# Mutating a minibinder against a superoxide dismutase family protein

The target is a superoxide dismutase family protein from Cytophagales, possibly a single domain of it.

Target sequence: MKTIRRRIRTNSWLIMGLGMTGLLTSCADHNSVTRAAATVNLVNTSGNSIGTANLTENSSGTVTLDVKVNGLPAGSHGIHFHEVGVADPKASPAFSTSGEHYNPASKKHGISNPQGTHAGDLANLEVDAQGNGRLTTTTDRITLTEGATTLFDANGSSLIIHANTDDQVTDPSGNSGGRIAGGVVVKQ

Starting binder sequence: QSFSMDSSEWREFRQFLREARREFRRQGGRGADDSRAYAEFLNESYEEFREELLRRRRRRSRRRRDDQ

Computed backbone of the complex, before any changes:
């Protein structure tokens, strides 16, 4: 395969706002200080936008994940970080370009597995009868800053939503089935 | 218009992405920095790789037909 020759496209839309807000941090809680943030724009297998995820890492290294979706089938869905930051809904199978669950420590799948857990494993996303869902959770298994479990290694990372419930114990994916939505994790 | 990769093509793809990161950094990017520019560079690298694989497959198909 040939060496990549493409030039970086510089974006001039980076905004350096002088009206900084958010300096109202309480003196009582140093762990509320955000040291890194990331976002995901989630699309379904048709490429249509179906939501976003926001990630923040506090000064203790705990990451908060906040996922908001619409237009998904009602029910419980497995949701995981995957090892490659390329999320193509048109691949066959859909989103196969994202590779497997992010698992730098070579663990077994599942938050409930005694031999677990993948760094990329998360609680299920619950979607209501109207197709709307929200997941707010924390994890210490991944970081947005440098480290052994960073989401921002050489290949990047993706967030992928699956068709079925993650049973949280069965290798390699908790029987969560096909990939129905996804997006690339982009550091802020 | 679906696109799939076998195991050897998958390994080549992962290597290609590592090379993409090195090139991004050579051009002044911060490597694995998760800025929008890096995410766009990775996606464009994937599209380039995908097109090259499709060209190889077309060449193999024509050559086999010509050899029959």
């Amino acid at each position: 395969m040939k060496t990549i020759r493409r030039r970086i496209r510089t974006n001039s839309w980076l905004i350096m706002g002088l009206g900084m807000t958010g300096l109202l941090t309480s003196c009582a809680d140093h762990n509320s200080v955000t040291r890194a943030a990331a976002t995901v724009n989630l699309v379904n297998t048709s490429g249509n936008s179906i939501g976003t995820a926001n990630l923040t890492e506090n000064s203790s290294g705990t990451v908060t994940l906040d996922v908001k979706v619409n237009g998904l089938p009602a029910g419980s869905h497995g949701i995981h970080f995957h090892e490659v930051g390329v999320a193509d809904p048109k691949a066959s199978p859909a989103f196969s370009t994202s590779g497997e669950h992010y698992n730098p420590a070579s663990k077994k799948h599942g938050i409930s597995n005694p031999q677990g857990t993948h760094a990329g494993d998360l609680a299920n996303l619950e979607v209501d009868a109207q197709g709307n869902g929200r997941l707010t959770t924390t994890t210490d298994r991944i970081t947005l800053t440098e480290g052994a479990t960073t989401l921002f290694d050489a290949n990047g990372s993706s967030l992928i939503i699956h068709a079925n419930t993650d049973d949280q114990v069965t290798d390699p994916s908790g029987n969560s089935g096909g990939r129905i939505a996804g997006g690339v994790v982009v550091k802020q | 218009q679906s696109f799939s990769m076998d195991s050897s093509e998958w390994r080549e793809f992962r290597q290609f992405l590592r090379e993409a990161r090195r090139e991004f950094r050579r051009q002044g990017g911060r490597g694995a920095d998760d800025s929008r520019a890096y995410a766009e560079f990775l996606n464009e690298s994937y599209e380039e790789f995908r097109e090259e694989l499709l060209r190889r497959r077309r060449r193999r198909s024509r050559r086999r037909r010509d050899d029959q």

Every structure here is computed, and every effect comes from comparing predicted interfaces, not from measurement.

## The helices and the edges of the interface

Trial 1 makes S45Y in the binder's second helix, where Ser45 hydrogen-bonds to target Arg6. The predicted effect on binding is essentially null. Tyr45 finds no lasting partner, and the binder shifts, losing packing against target Ile4 and Ile8 but gaining a salt bridge from its Arg14 to target Glu83. These changes may cancel out. The starting design remains the parent sequence, the best so far and the base for new mutations.

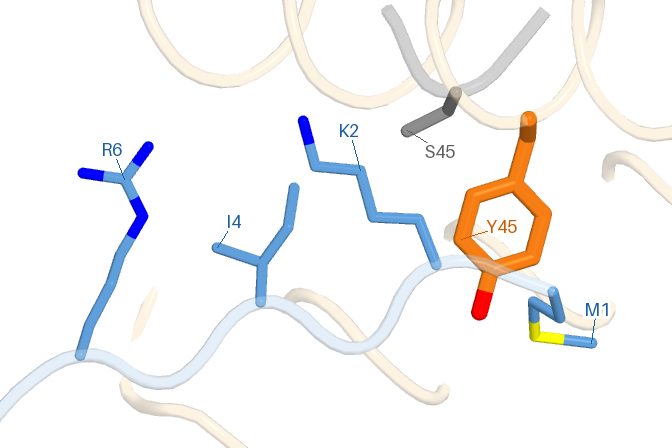
S45Y with target Met1, Lys2, Ile4 and Arg6, showing the old side chain in gray, the new in orange and target residues in blue. The close-ups each come from a single predicted structure, whose polar contacts are dashed; the discussion ignores those that don't recur across predictions.

Trial 2 combines S2T and S35P. Binder Ser2 grazes target Lys90 and Ser92, while Ser35 grazes target Val186 and Lys187. For this variant, binding probably deteriorates. Thr2 stays peripheral and Pro35 rests against target Lys187 and Gln188, but the binder shifts and its Phe41 leaves target Ile8. Proline may distort the second helix, though neither mutation is tested alone.

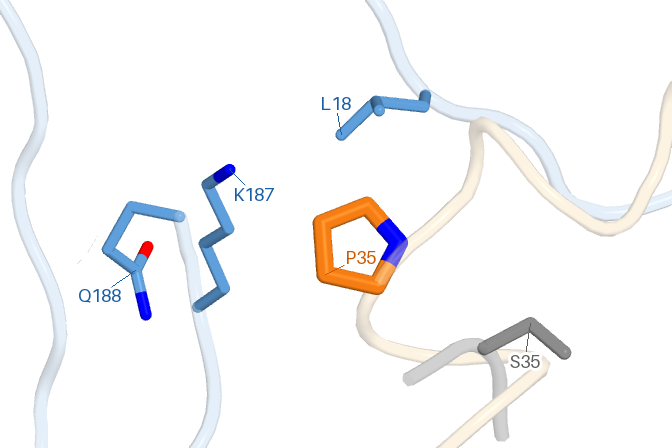
S35P with target Leu18, Lys187 and Gln188.

Trial 3 makes Q27E in the first helix. Gln27 lies against target Arg7 and Ile8 and hydrogen-bonds to the target backbone at Arg6 and Ile8. The mutation is expected to leave the strength of the complex about unchanged. Glu27, whose side chain cannot donate those bonds, only brushes target Ile8, Trp13 and Leu14. New contacts from the same helix to target Ile4 and Arg6 may compensate. The mutation is not kept.

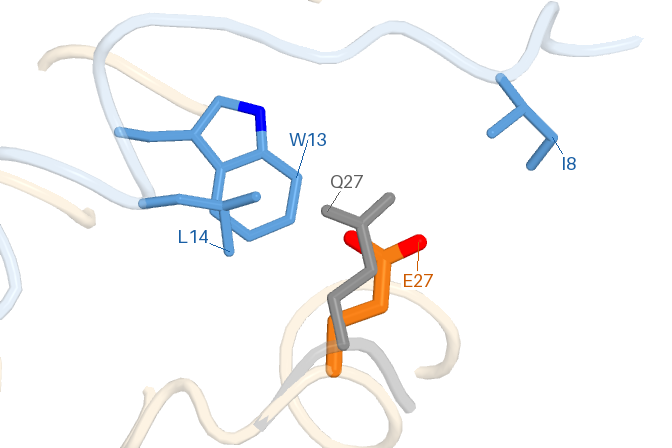
Q27E with target Ile8, Trp13 and Leu14, the old binder overlaid on the new pose.

Trial 4 pairs E23V with L42P. Binder Glu23 rests on target Ile4, and Leu42 lightly contacts target Gly85, Val86 and Asn155. With both mutations, the modelled complex seems far more loosely bound. The binder cannot be placed reliably. A proline in the middle of the second helix is a plausible cause, since it interrupts backbone hydrogen bonding, but E23V may contribute.

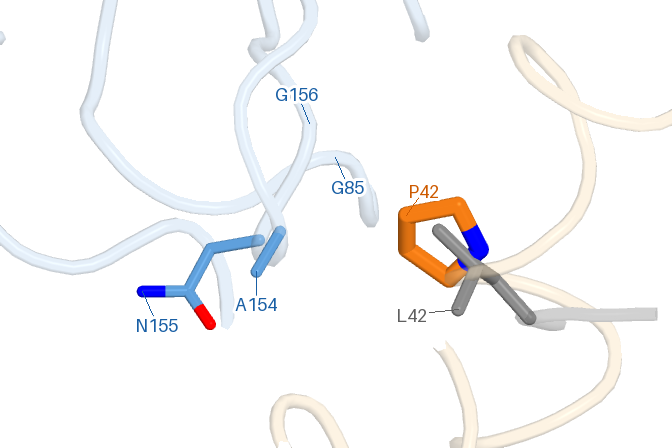
L42P with target Gly85, Ala154, Asn155 and Gly156.

Trial 5 makes D34S in the second helix, where Asp34 has no consistent target contact. Predicted affinity stands about level with that of the parent sequence, which is retained. Ser34 meets target Lys187, and the first helix gains contacts with target Ile4, Arg5 and Glu83. Extra contacts alone evidently do not guarantee a better prediction.

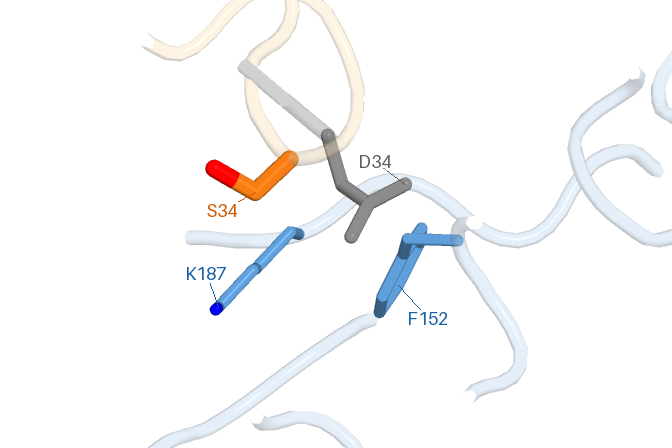
D34S with target Phe152 and Lys187, the old binder overlaid on the new pose.

Trial 6 makes Y46L in the second helix. Tyr46 packs against target Val86, Asp88 and Thr97 and hydrogen-bonds to that aspartate. If Y46L is applied, binding is predicted to go down sharply. No dependable binding arrangement emerges. Leucine has neither the broad ring nor the hydroxyl, and this site probably needs one or both.

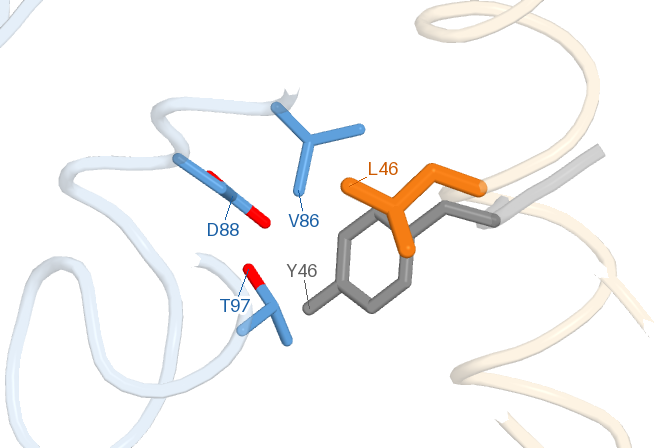
Y46L with target Val86, Asp88 and Thr97.

Trial 7 makes E19D in the first helix, where Glu19 skims target Lys2 and Ile4. The computed effect on binding is favorable. Asp19 keeps the charge and the same faint contacts, but the binder shifts: its Phe3 now meets target Ala91, its Leu17 target Val84, and its Phe41 target Arg7. The gain may come from this repositioning, which the local contacts do not explain. E19D enters the parent sequence.

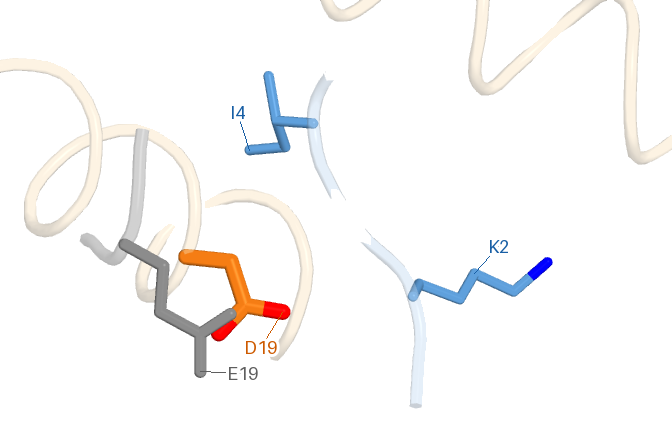
E19D with target Lys2 and Ile4.

## The binder's N-terminal loop

Trial 8 combines S2T and F3V. Ser2 grazes target Lys90 and Ser92, while Phe3 forms backbone-to-backbone hydrogen bonds with both and leans on target Ala91. For this variant, binding is predicted to improve. Thr2 now packs against target Lys90, and Val3 keeps the backbone bonds, although packing against target Ala91 and Ser92 is lost. Both new residues are beta-branched and favor an extended backbone, which may suit this strand-like pairing. Neither can be credited alone, and both are carried forward.

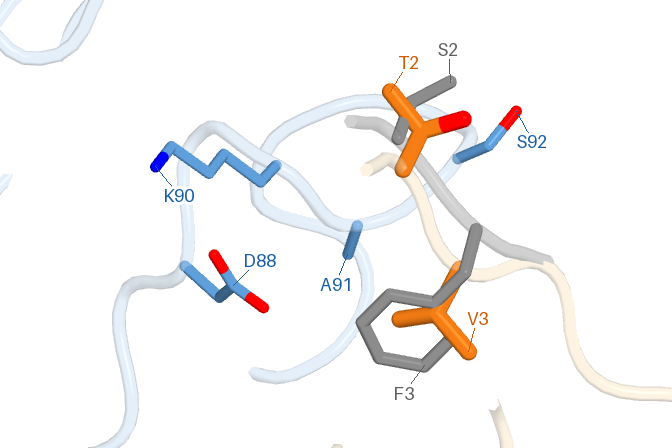
F3V and S2T with target Asp88, Lys90, Ala91 and Ser92.

## Contacts near the target's two termini

Trial 9 makes A39Q in the second helix, where Ala39 just reaches target Val184. The mutation is expected to weaken the complex. Gln39 packs against that valine and hydrogen-bonds to the backbone of target Gly85, but binder Asn43 loses its own bond to the glycine. The longer side chain seems to displace an existing interaction, and added packing between binder Glu44 and target Arg9 apparently does not offset the cost.

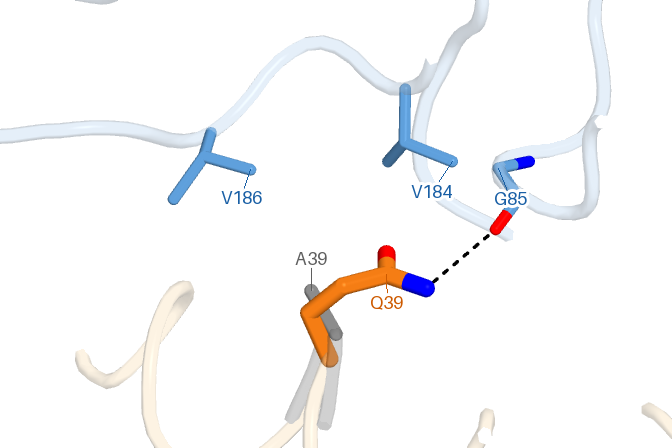
A39Q with target Gly85, Val184 and Val186.

Trial 10 makes Q27Y, replacing the glutamine that bonds to the target backbone at Arg6 and Ile8. With Q27Y, the modelled complex seems much more loosely bound. Tyr27 still lies against target Arg7 and Ile8 and hydrogen-bonds to that arginine. However, binder Phe16 leaves target Ile4, binder Phe41 leaves target Arg7, and binder Glu44 loses its salt bridge to target Arg9. The bulky ring may unsettle the target's N-terminal segment along both helices.

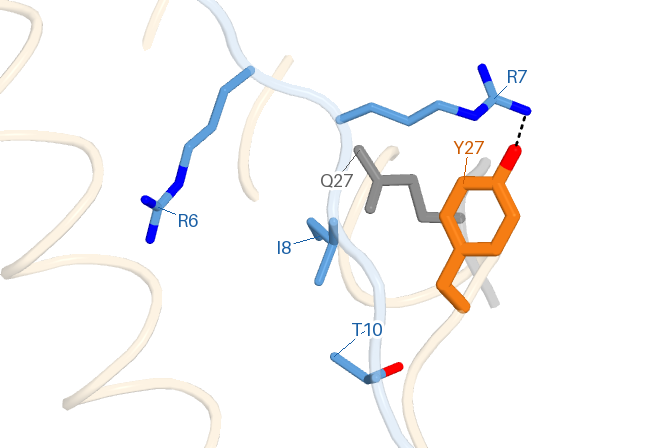
Q27Y with target Arg6, Arg7, Ile8 and Thr10.

Trial 11 makes A32E early in the second helix, where Ala32 brushes target Phe152 and Lys187. Predicted affinity stands far below that of the parent sequence. The binder has no reliable placement, so any explanation is tentative. Glutamate may be too large here, or its charge may be repelled by binder Asp33 and Asp34 and target Glu146.

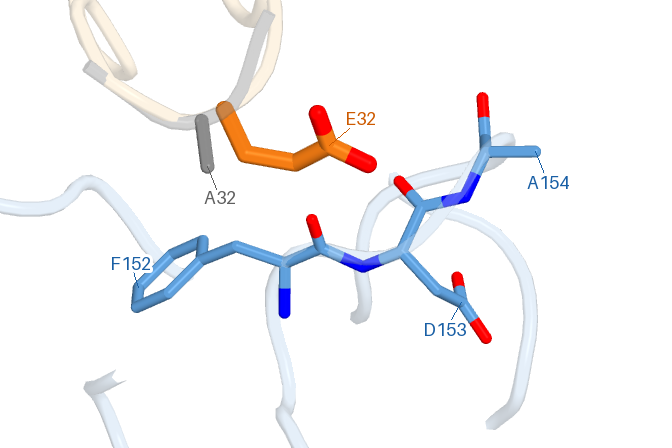
A32E with target Phe152, Asp153 and Ala154, the variant overlaid on the earlier design's pose.

Trial 12 makes Q27W, again replacing the glutamine that lies along target Arg6 to Ile8. If Q27W is applied, binding is predicted to go down. Trp27 holds no steady contact, binder Phe41 leaves target Arg6 and Arg7, and binder Glu44 loses its salt bridge to target Arg9. New contacts with target Val86 and Ser92 seem not to make up for this. The losses shared with Q27Y suggest that large rings here disturb neighboring interactions.

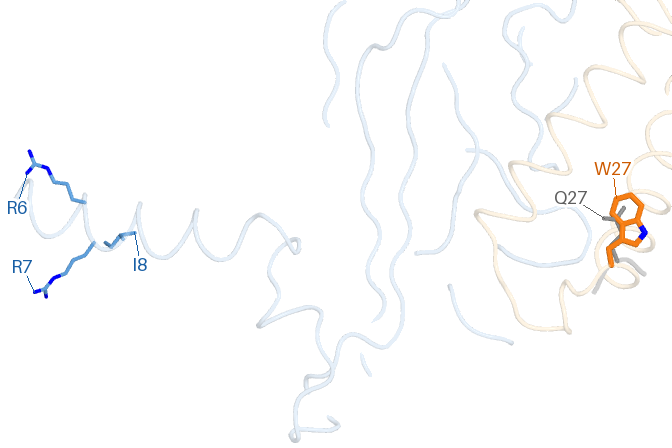
Q27W with target Arg6, Arg7 and Ile8.

Trial 13 makes R36A in the second helix, where Arg36 rests on target Val186. The predicted effect on binding is strongly unfavorable. No well-defined complex results. Arginine offers a long nonpolar stem and a charged, hydrogen-bonding tip, and alanine is probably too short to hold the target's C-terminal end.

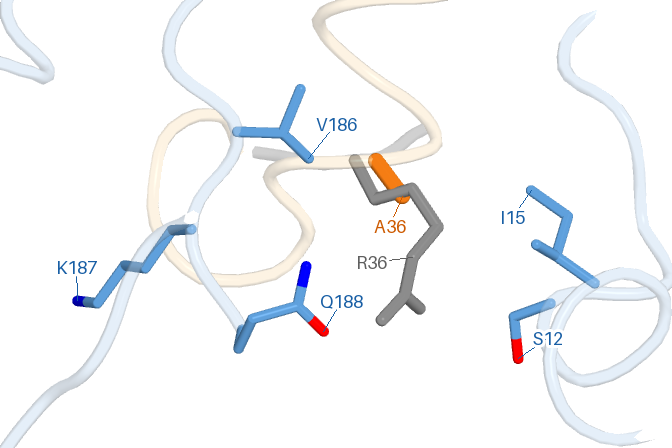
R36A with target Ser12, Ile15, Val186, Lys187 and Gln188, the variant overlaid on the earlier design's pose.

## Around target Thr97, Ala154 and Val184

Trial 14 makes M5F in the binder's N-terminal loop, where Met5 only grazes target Thr97. For this variant, predicted binding improves. Phe5 packs against the threonine, with no other contacts gained or lost. A rigid ring probably covers this spot better than flexible methionine, joining binder Trp10, Phe13 and Tyr46 around it. M5F enters the parent sequence.

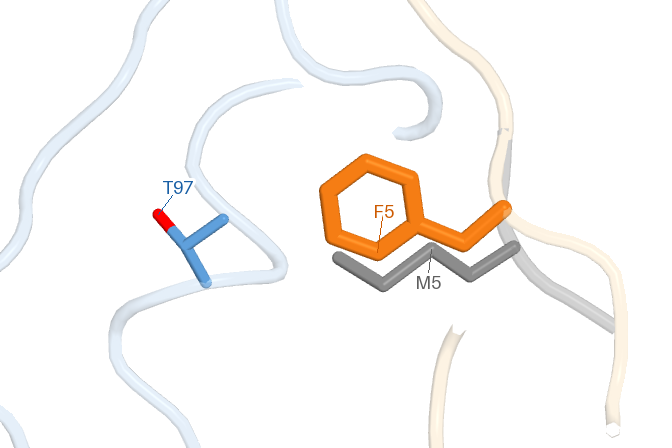
M5F with target Thr97.

Trial 15 pairs R21Y with D34S. Arg21, in the first helix, rests on target Ala154, while binder Asp34 has no lasting partner. The pair is expected to weaken the complex greatly. The binder's position becomes uncertain. Because D34S alone is about neutral in an earlier parent sequence, R21Y is the likelier cause, perhaps because a stiff ring cannot lie where flexible arginine does.

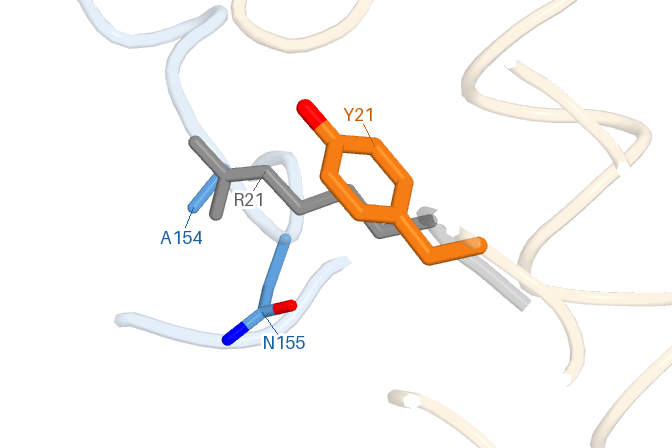
R21Y with target Ala154 and Asn155, the variant overlaid on the earlier design's pose.

Trial 16 repeats A39Q on the parent sequence that now carries Phe5, with Ala39 still just reaching target Val184. With A39Q, the modelled complex seems far more loosely bound. This time there is no trustworthy structure to inspect. Both attempts suggest that glutamine fits poorly here, but the contacts do not explain the larger penalty.

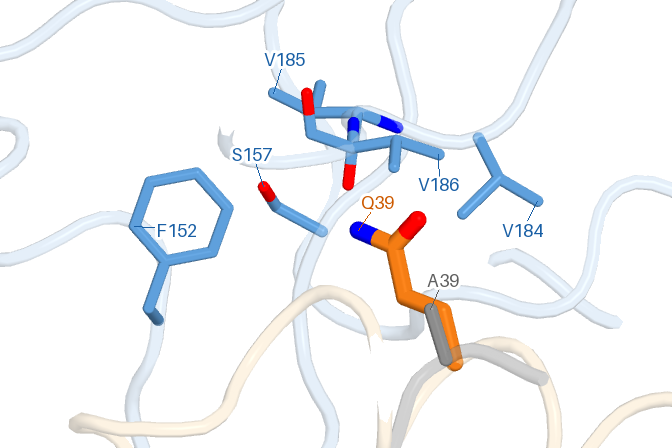
A39Q with target Phe152, Ser157, Val184, Val185 and Val186, the variant overlaid on the earlier design's pose.

## The whole interface

The best design comes from trial 14. It carries S2T, F3V, M5F and E19D, and is predicted to bind far better than the starting design.

Final binder sequence: QTVSFDSSEWREFRQFLRDARREFRRQGGRGADDSRAYAEFLNESYEEFREELLRRRRRRSRRRRDDQ

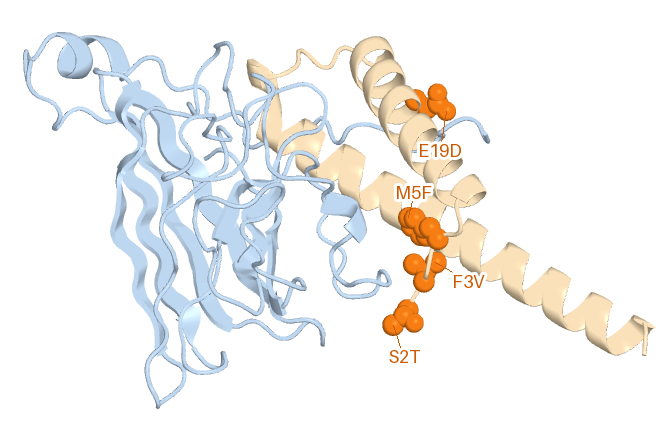
The final complex, with the target in pale blue, the binder in pale orange and side chains that differ from the start as orange spheres.

The predictions favor aromatic binder residues around target Thr97: Phe5, Trp10, Phe13 and Tyr46, whose hydroxyl also reaches target Asp88. They favor Thr2 and Val3 together for backbone pairing with target Lys90 and Ser92, and aspartate over glutamate at binder position 19. Long, flexible arginines appear to suit binder position 36, against target Val186, and probably position 21, against target Ala154. Along the target's N-terminal segment, binder Phe16, Phe24 and Phe41 cover the isoleucines, while binder Glu44 and Glu48 pair with arginines.

The predictions disfavor large rings at binder position 27, although glutamate is tolerated there in the starting design. They also argue against shrinking binder Tyr46 or Arg36, against replacing its Ala32 or Ala39 with longer polar side chains, and, less certainly, against proline in the second helix.